Nanobody variants against a bacterial helix-turn-helix regulator

The target is a bacterial helix-turn-helix transcriptional regulator, possibly one domain of the full protein. Its site combines helical surfaces with an adjoining loop and offers charged side chains, hydrophobic patches and exposed backbone.

Target sequence: METWMAQPDLDEIDVATILQALADPTRLRIVRLLDQVEEATCTALDLPVKVSTVSHHVNILRHSGVVSTRIEGTSRPSRLRRDDLERRFPGLLSSILTAKPPRDSEEPTALSKPG

Starting nanobody (VHH) sequence: EVQLLESGGGEVQPGGSLRLSCAASGFTFSVDDMSWYRQAPGKQREWVSVISNWGDRATAESVKGRFTISRDNAKNTLYLQMSSLRAEDTAVYYCAKAKQRRGRSDGPSDYYWGQGTLVTVKP

A model of the two together, with the target as the first chain:
């Protein structure tokens, strides 16, 4: 028996809401990590913020339709709604997940040596 | 051709430490996400930790706080720093890279794997 936290139905998911949810650097980092695993709890995600902050962002992602969160005892593992988002918005999630970081973030410092 | 070669395994006592390395070649290491998996005898291969090409990490709860994944893009090398080792950590550890990004990384055939390195935790 699986119990899921509240989330929008497939027909309720709007592309603008998805884009707004993903326009946050922390939420984008969470989504990229969830893409690499089947499920993860907030404590499994190694981000430079408190677990309560990760939980807040995961809730935003869940309400937008990007993430599902399952209730398993005291555990709250989350996963991407990959198949749902692909059905509703073909190619959207994959394009976002394969995007390269901005080129400005690759600037070497004066003390760095290029490889 | 993608090649992944793990090293650094060995026998260690409980509470000990090991650092595993994975030498990677045949692809652009710096732009790929990399993972460690492990397989204990008689059990299914399980995920241990992942590091994204963006530098973000996730680690399985069973080893969180004890294992740290890292990468050195200049050396095309993935690392797993293991500390506070326990008997249940005994397994063959595998370096892994997904064959395709997104939607196709669900089974063992969807990954490139190294040959593995054995970690044995025994008193």
């Amino acid at each position: 028996m699986e119990t899921w936290m509240a989330q929008p139905d497939l027909d309720e998911i709007d592309v603008a809401t998805i884009l707004q949810a993903l326009a946050d650097p922390t939420r984008l980092r969470i989504v990229r990590l969830l893409d690499q695993v089947e499920e993860a709890t907030c404590t499994a995600l190694d981000l430079p913020v408190k677990v309560s902050t990760v939980s807040h962002h995961v809730n935003i992602l869940r309400h937008s339709g990007v993430v599902s969160t399952r209730i398993e005892g005291t555990s709250r593992p989350s996963r991407l709604r990959r198949d749902d988002l692909e059905r509703r918005f073909p190619g959207l999630l994959s394009s976002i997940l394969t995007a390269k970081p901005p080129r400005d973030s690759e600037e070497p410092t004066a003390l760095s040596k290029p490889g | 051709e993608v090649q992944l070669l793990e090293s650094g395994g060995g026998e260690v006592q409980p509470g000990g430490s090991l650092r595993l390395s994975c030498a990677a070649s045949g692809f652009t290491f710096s732009v790929d996400d990399m993972s460690w998996y492990r397989q204990a005898p008689g059990k299914q291969r399980e995920w241990v930790s992942v590091i994204s090409n963006w530098g973000d990490r996730a680690t399985a709860e069973s080893v969180k706080g004890r294992f740290t994944i890292s990468r050195d893009n200049a050396k095309n090398t993935l690392y797993l720093q293991m500390s506070s080792l326990r008997a249940e950590d005994t397994a063959v550890y595998y370096c892994a890279k997904a064959k395709q990004r997104r939607g196709r990384s669900d089974g063992p055939s969807d990954y490139y794997w190294g040959q593995g390195t054995l970690v044995t935790v025994k008193p």

All structures and binding effects here are computed, so experiments could show something different. Residues are numbered sequentially along each chain, not by an antibody scheme.

At the start, the binder's CDR2 runs along the target loop, with backbone hydrogen bonds from binder Arg57 and Thr59 to target Asp46 and Ala44. Framework residues and CDR3 add further contacts. Every mutation is in the binder, and each mutant is built on and compared with the working design, the best one so far.

1. The mutations p.Trp54Tyr and p.Arg101His replace a tryptophan lying against target Arg32, Lys100 and Pro101 and an arginine touching target Thr98. The pair is predicted to be harmless but offers no gain, so it is not kept. Tyr54 retains target Pro101 and hydrogen-bonds to target Arg32, while His101 bonds to target Asp35, perhaps offsetting the lost packing.

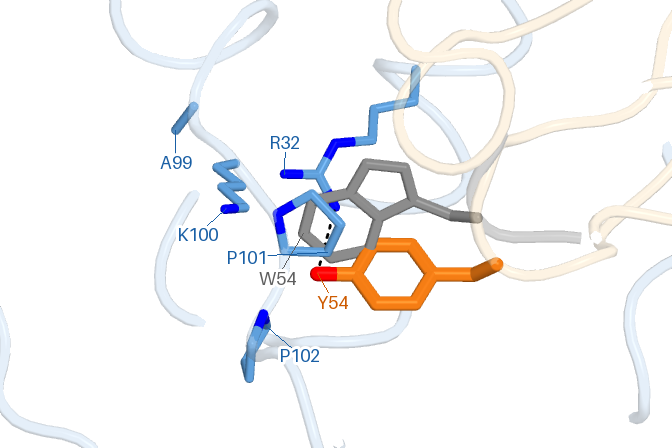
The p.Trp54Tyr site, with the old side chain gray, the new one orange and target residues, including Arg32, Lys100 and Pro101, blue. These views use one predicted model apiece and draw its polar contacts as dashes; the text counts only contacts that most of the models share.

2. This mutant combines p.Asp56Glu and p.Thr59Tyr in CDR2. Asp56 forms a salt bridge with target Arg29 beside target Leu33 and Leu47, and Thr59 pairs with target Ala44. Predicted affinity falls sharply. No reliable binding pose emerges. Since glutamate keeps the charge, its extra length or the tyrosine's bulk may be responsible.

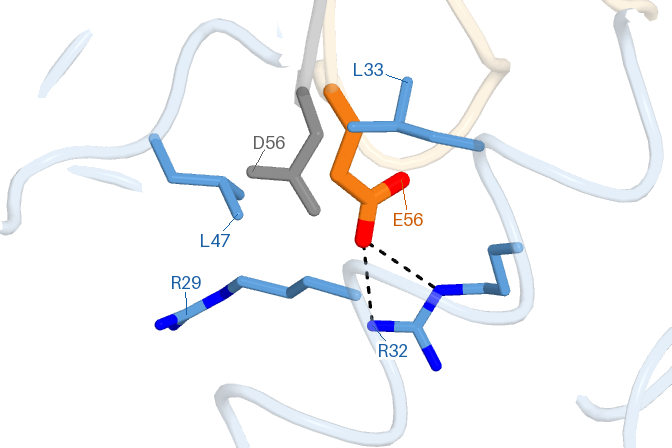
The p.Asp56Glu site with target Arg29, Arg32, Leu33 and Leu47.

3. With p.Thr59Val and p.Arg101Leu, hydrophobic side chains replace the residues meeting target Ala44 and Thr98. The change is predicted to be harmful. The binder's placement becomes uncertain, and the old contacts do not explain the loss, as valine could make the same backbone bond.

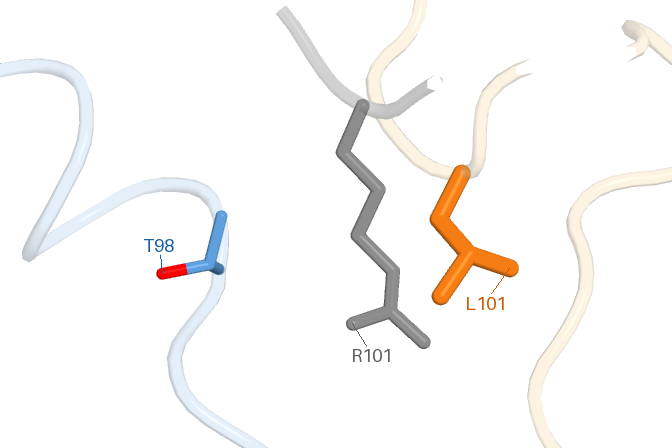
The p.Arg101Leu site with target Thr98.

4. Here p.Asp33Ser shortens a CDR1 residue hydrogen-bonded to target Gln36, and p.Ala58Phe enlarges one resting on target Leu45. Predicted affinity falls, and the complex cannot be modelled with confidence. A phenyl ring may crowd the paired backbones, although the serine could also contribute.

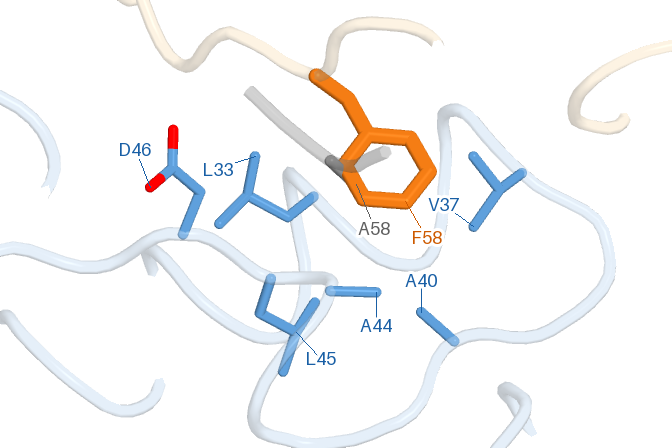
The p.Ala58Phe site with target residues including Leu33, Val37 and Leu45.

5. The mutation p.Asp56Lys reverses the charge facing target Arg29, while p.Arg102Asn removes a positive charge next to target Arg82. Together they are predicted to be very harmful. There is no dependable pose, but repulsion between Lys56 and target Arg29 is a plausible cause.

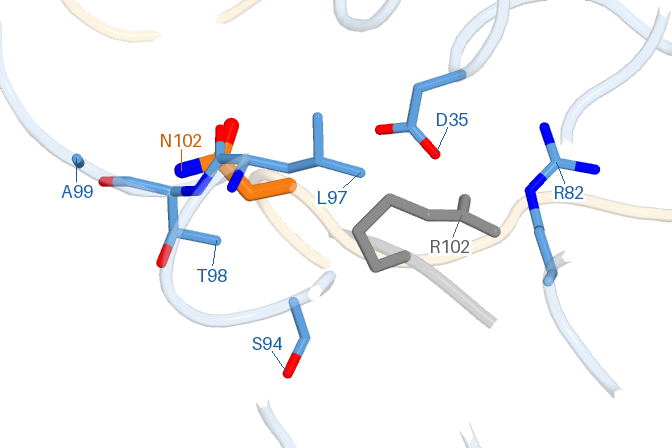
The p.Arg102Asn mutation laid onto the earlier pose, near target Asp35, Arg82 and Ser94.

6. In p.Asp56Gln with p.Thr59His, the partners of target Arg29 and Ala44 become an amide and an imidazole. A large fall in predicted affinity follows, with the binding geometry unresolved. Glutamine is longer than aspartate and cannot form its salt bridge, which may matter, but the histidine's share is unknown.

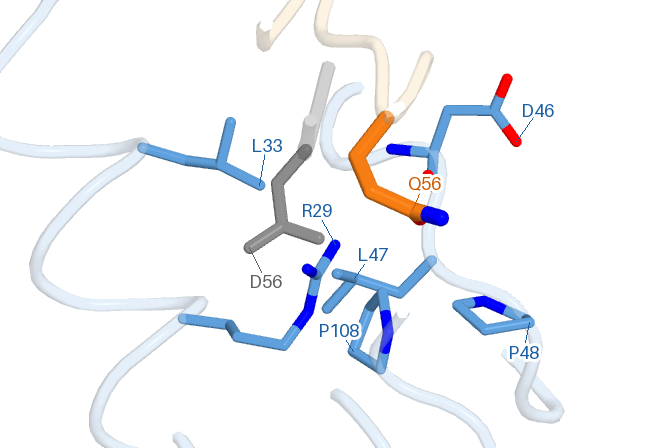
The p.Asp56Gln site with target residues including Arg29, Leu33 and Leu47.

7. The pair p.Trp54Asp and p.Asp56Ile alters the ring against target Arg32, Lys100 and Pro101 and the acid paired with target Arg29. It is predicted to be harmful. No trustworthy pose results, and an acid at position 54 apparently cannot make up for what is removed.

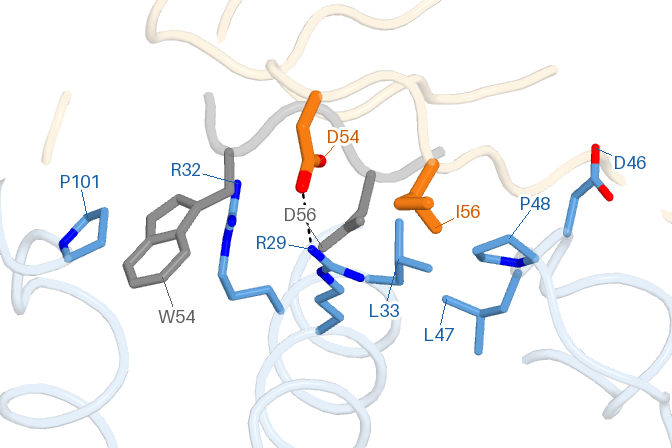
The p.Asp56Ile and p.Trp54Asp sites with target residues including Arg29, Arg32 and Pro101.

8. Next, p.Ala58Gly deletes the methyl group touching target Leu45, and p.Arg102Leu replaces the arginine beside target Arg82. Predicted affinity drops, and the new contacts are uncertain. Glycine may cost packing and loosen CDR2, outweighing any relief of charge repulsion.

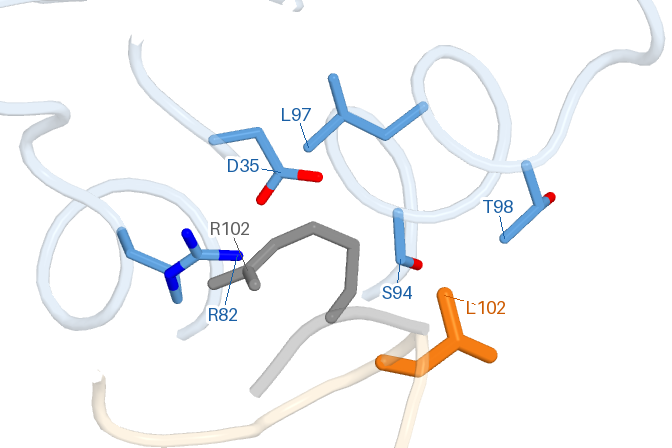
The p.Arg102Leu site with target residues including Arg82, Ser94 and Leu97.

9. Both p.Arg102Ser and p.Asp106Val lie in CDR3, where Arg102 sits against target Arg82 and Asp106 has no consistent partner. Predicted affinity rises greatly, and this mutant becomes the working design. In a shifted pose, Ser102 meets target Ser94 and Val106 lies on target Val37 and Glu38. Binder Tyr111 gains a hydrogen bond to the target's Gln36 backbone, while Trp54 leaves target Lys100. Reduced repulsion and new hydrophobic packing may both contribute.

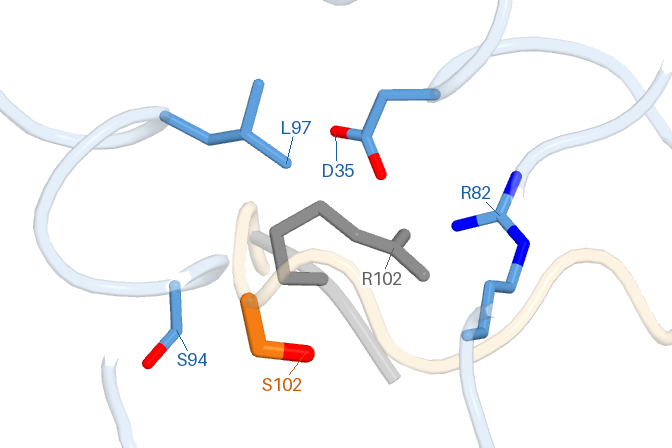
The p.Arg102Ser site with target Asp35, Arg82, Ser94 and Leu97.

10. The mutations p.Val31Asp in CDR1 and p.Ser105Gly in CDR3 affect residues with no lasting target contact. They are predicted to be helpful, and both are carried forward. Asp31 forms a salt bridge with target Lys100, Gly105 grazes target Arg82, and the backbone of binder Gly103 bonds to target Asp35. The benefit could come from the charge pair, a more pliable CDR3, or both.

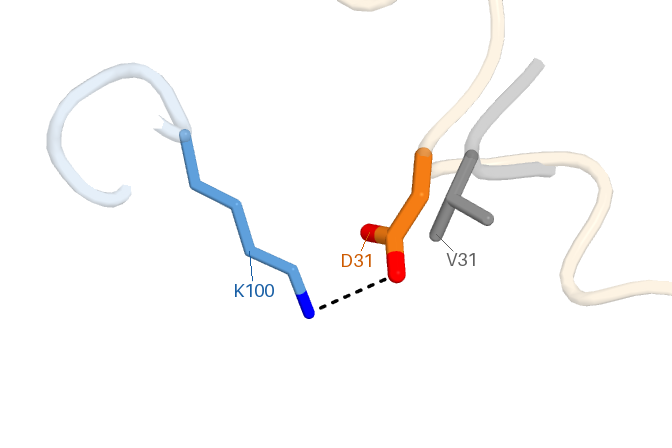
The p.Val31Asp site with target Lys100.

11. With p.Asp33Asn and p.Ala58Ser, the residue against target Gln36 loses its charge and the one against target Leu45 gains a hydroxyl. Predicted affinity falls steeply, and the binder has no well-defined placement. A polar group may suit the leucine surface poorly, though the two effects cannot be separated.

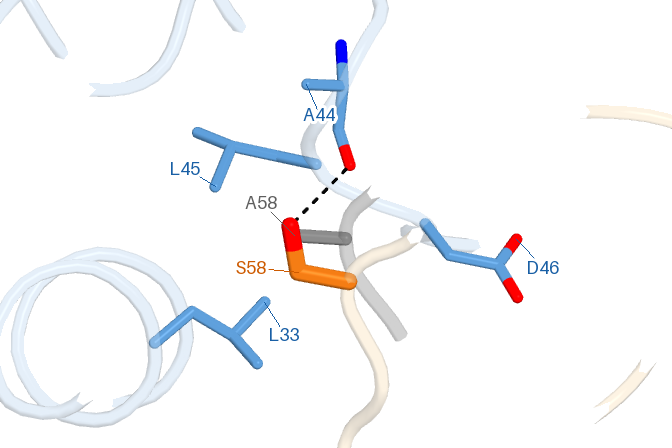
The p.Ala58Ser site with target Leu33, Ala44, Leu45 and Asp46.

12. This mutant carries p.Trp54Gly and p.Val106His. In the working design, Trp54 contacts target Arg29, Arg32 and Pro101, and Val106 contacts target Gln36, Val37 and Glu38. The combination is predicted to be very harmful. The pose shifts, neither new residue holds a contact, and binder Asp31 and Tyr111 lose their bonds to the target. Removing packing from two loops at once probably unsettles the interface.

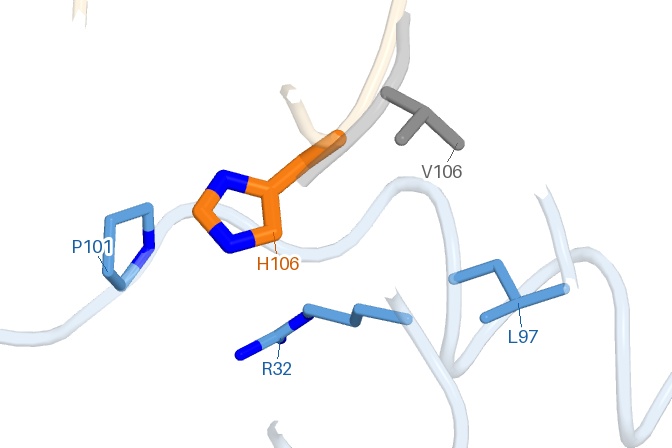
The p.Val106His site, with the old binder laid onto the new pose and target Arg32, Leu97 and Pro101 drawn.

13. Here p.Ser102Ile enlarges a residue that only brushes target Asp35, Ser94, Leu97 and Thr98, and p.Tyr111Leu removes the side chain bonded to the target's Gln36 backbone. Predicted affinity is essentially unchanged, and the working design stays. Ile102 settles against target Ser94, Leu97 and Thr98, whereas Leu111 finds no regular partner, so gain and loss may cancel.

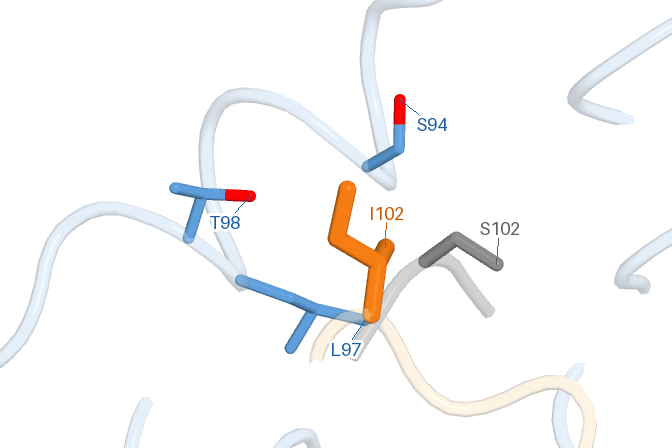
The p.Ser102Ile site with target Ser94, Leu97 and Thr98.

14. The mutations p.Trp54Ile and p.Tyr111Arg replace two aromatics, one against target Arg29, Arg32 and Pro101 and the other bonded to the target's Gln36 backbone. Predicted affinity rises, and both enter the working design. Ile54 only skims target Arg29, and Arg111 keeps the backbone bond. These contacts do not explain the improvement.

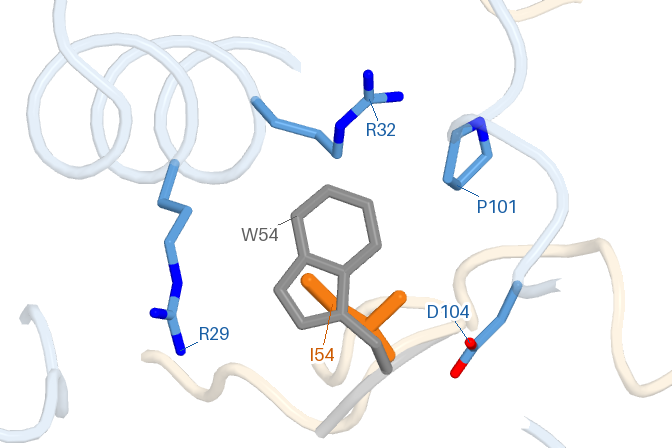
The p.Trp54Ile site with target Arg29, Arg32, Pro101 and Asp104.

15. Both p.Asp33Leu and p.Ile51Val lie near target Gln36, which Asp33 rests against and Ile51 scarcely reaches. They are predicted to be harmless, without benefit, and are not adopted. Leu33 keeps the contact and Val51 loses it, while binder Ile54 and Arg57 gain packing with target Arg29 and Asp46. Position 33 therefore seems not to require a charge.

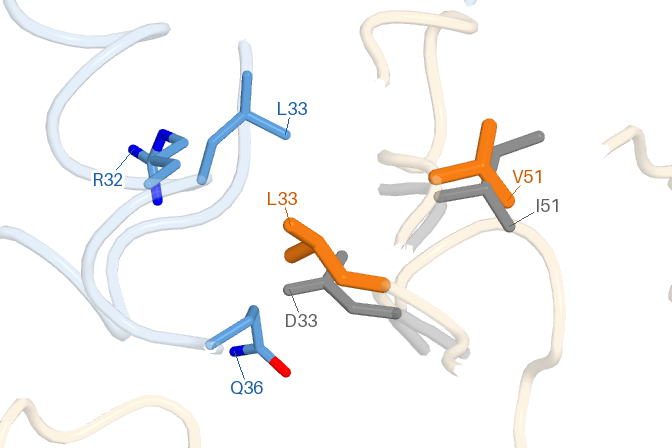
The p.Asp33Leu and p.Ile51Val sites with target Arg32, Leu33 and Gln36.

16. In p.Asp33Ser with p.Val50His, both original residues touch target Gln36, and Val50 also touches target Val37. Predicted affinity falls. The replacements keep those contacts, but binder Arg57 and Arg104 lose salt bridges to target Asp46 and Glu86, and binder Arg101 moves away from the like-charged target Arg32. The larger, more polar histidine may disturb the fit, or serine may fill its space less well.

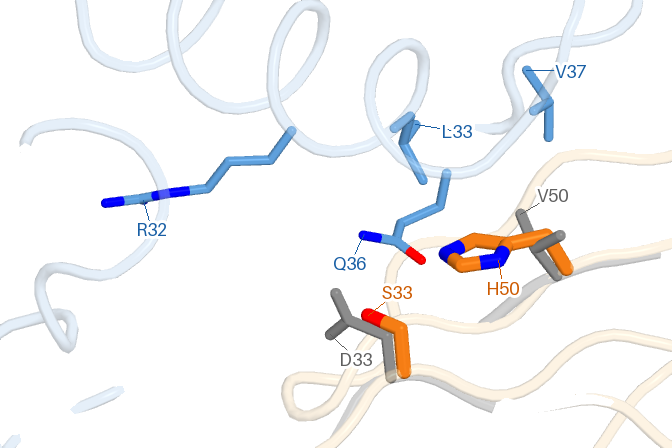
The p.Val50His and p.Asp33Ser sites with target Arg32, Leu33, Gln36 and Val37.

17. The mutation p.Arg57Thr changes a residue holding target Asp46 by both a backbone hydrogen bond and a salt bridge, while p.Arg111Tyr restores the earlier partner of target Gln36. The pair is predicted to be very harmful and yields no credible pose. Since Tyr111 is accommodated in earlier designs, albeit with Trp54, suspicion falls mainly on position 57.

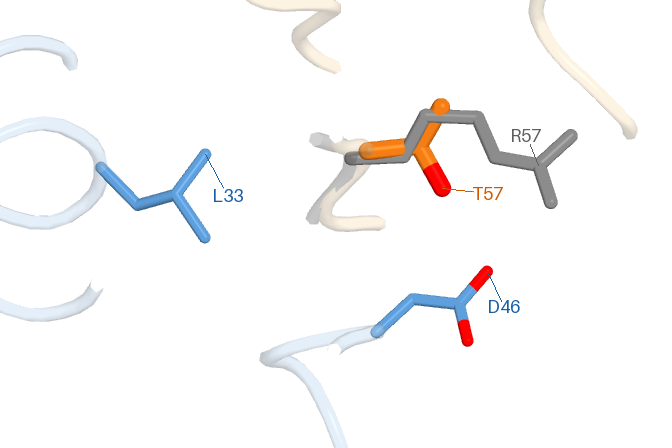
The p.Arg57Thr mutation laid onto the earlier pose, with target Leu33 and Asp46.

18. With p.Asp31Asn and p.Arg104Asn, amides replace an acid now only lightly touching target Lys100 and an arginine salt-bridged to target Glu86. Predicted affinity holds about level, and neither is kept. Asn31 has no stable contact, Asn104 grazes target Arg82, and binder Arg57 loses its salt bridge to target Asp46. These charge pairs may contribute little net energy.

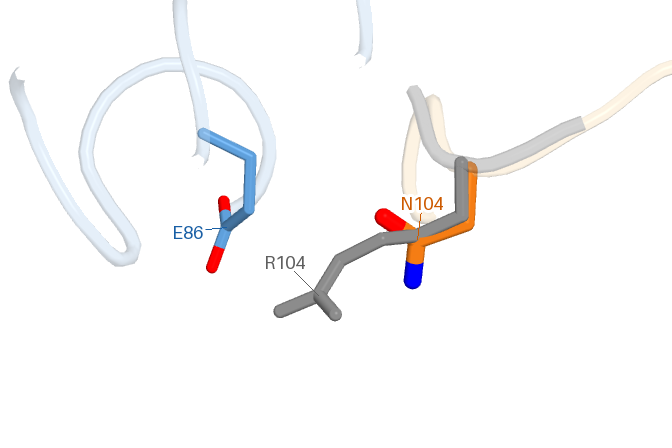
The p.Arg104Asn site with target Glu86.

19. The mutations p.Arg57Asn and p.Arg111Lys replace the arginines bound to target Asp46 and the target's Gln36 backbone. Predicted affinity falls a long way. The binder adopts a different pose, with a backbone hydrogen bond between Asn57 and target Arg62 and a salt bridge between Lys111 and target Asp9. One or both arginines probably help to hold the original orientation.

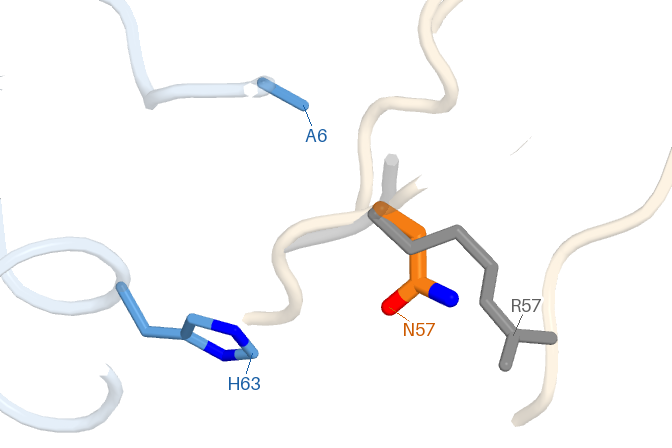
The p.Arg57Asn site, with the old binder laid onto the new pose and target Ala6 and His63 drawn.

The best design overall is mutant 14, whose predicted affinity is far above that of the start and whose interface is confidently modelled. It carries p.Val31Asp, p.Trp54Ile, p.Arg102Ser, p.Ser105Gly, p.Asp106Val and p.Tyr111Arg.

Final sequence: EVQLLESGGGEVQPGGSLRLSCAASGFTFSDDDMSWYRQAPGKQREWVSVISNIGDRATAESVKGRFTISRDNAKNTLYLQMSSLRAEDTAVYYCAKAKQRSGRGVGPSDRYWGQGTLVTVKP

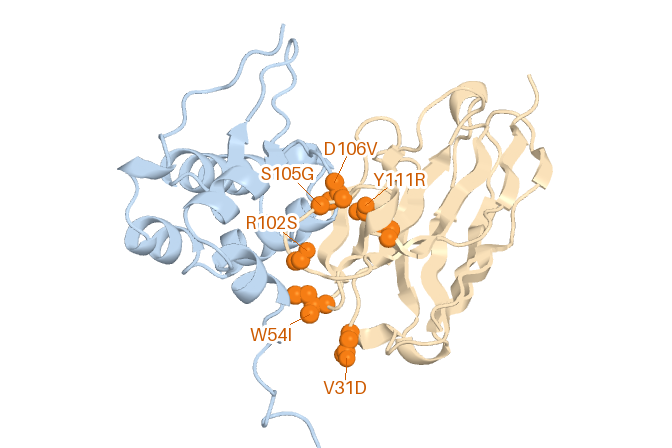
The whole final complex, with the target pale blue, the binder pale orange and side chains that differ from the start as orange spheres.

The predictions favor a binder whose CDR2 pairs with the target backbone at Ala44 and Asp46, although preferences at single positions are inferences because all mutations come in pairs. That stretch appears to want a short acid at binder position 56 for target Arg29, arginine at 57, a small nonpolar alanine at 58 against target Leu45, and threonine at 59. Every mutant altering these positions is predicted to be harmful. Binder framework residues Trp47, Glu61 and Lys64 also contact the target loop but are untested.

Around target Gln36 and Val37, the predictions favor compact hydrophobic residues at binder positions 50 and 106, with arginine at 111 donating a hydrogen bond to the backbone. Binder position 102 is best uncharged near target Arg82, position 33 accepts aspartate or leucine, and position 54 accepts isoleucine or an aromatic ring. The changes to avoid are resizing or recharging binder residues 56 to 59, placing histidine at 50 or 106, and putting glycine or aspartate at 54 or serine or asparagine at 33.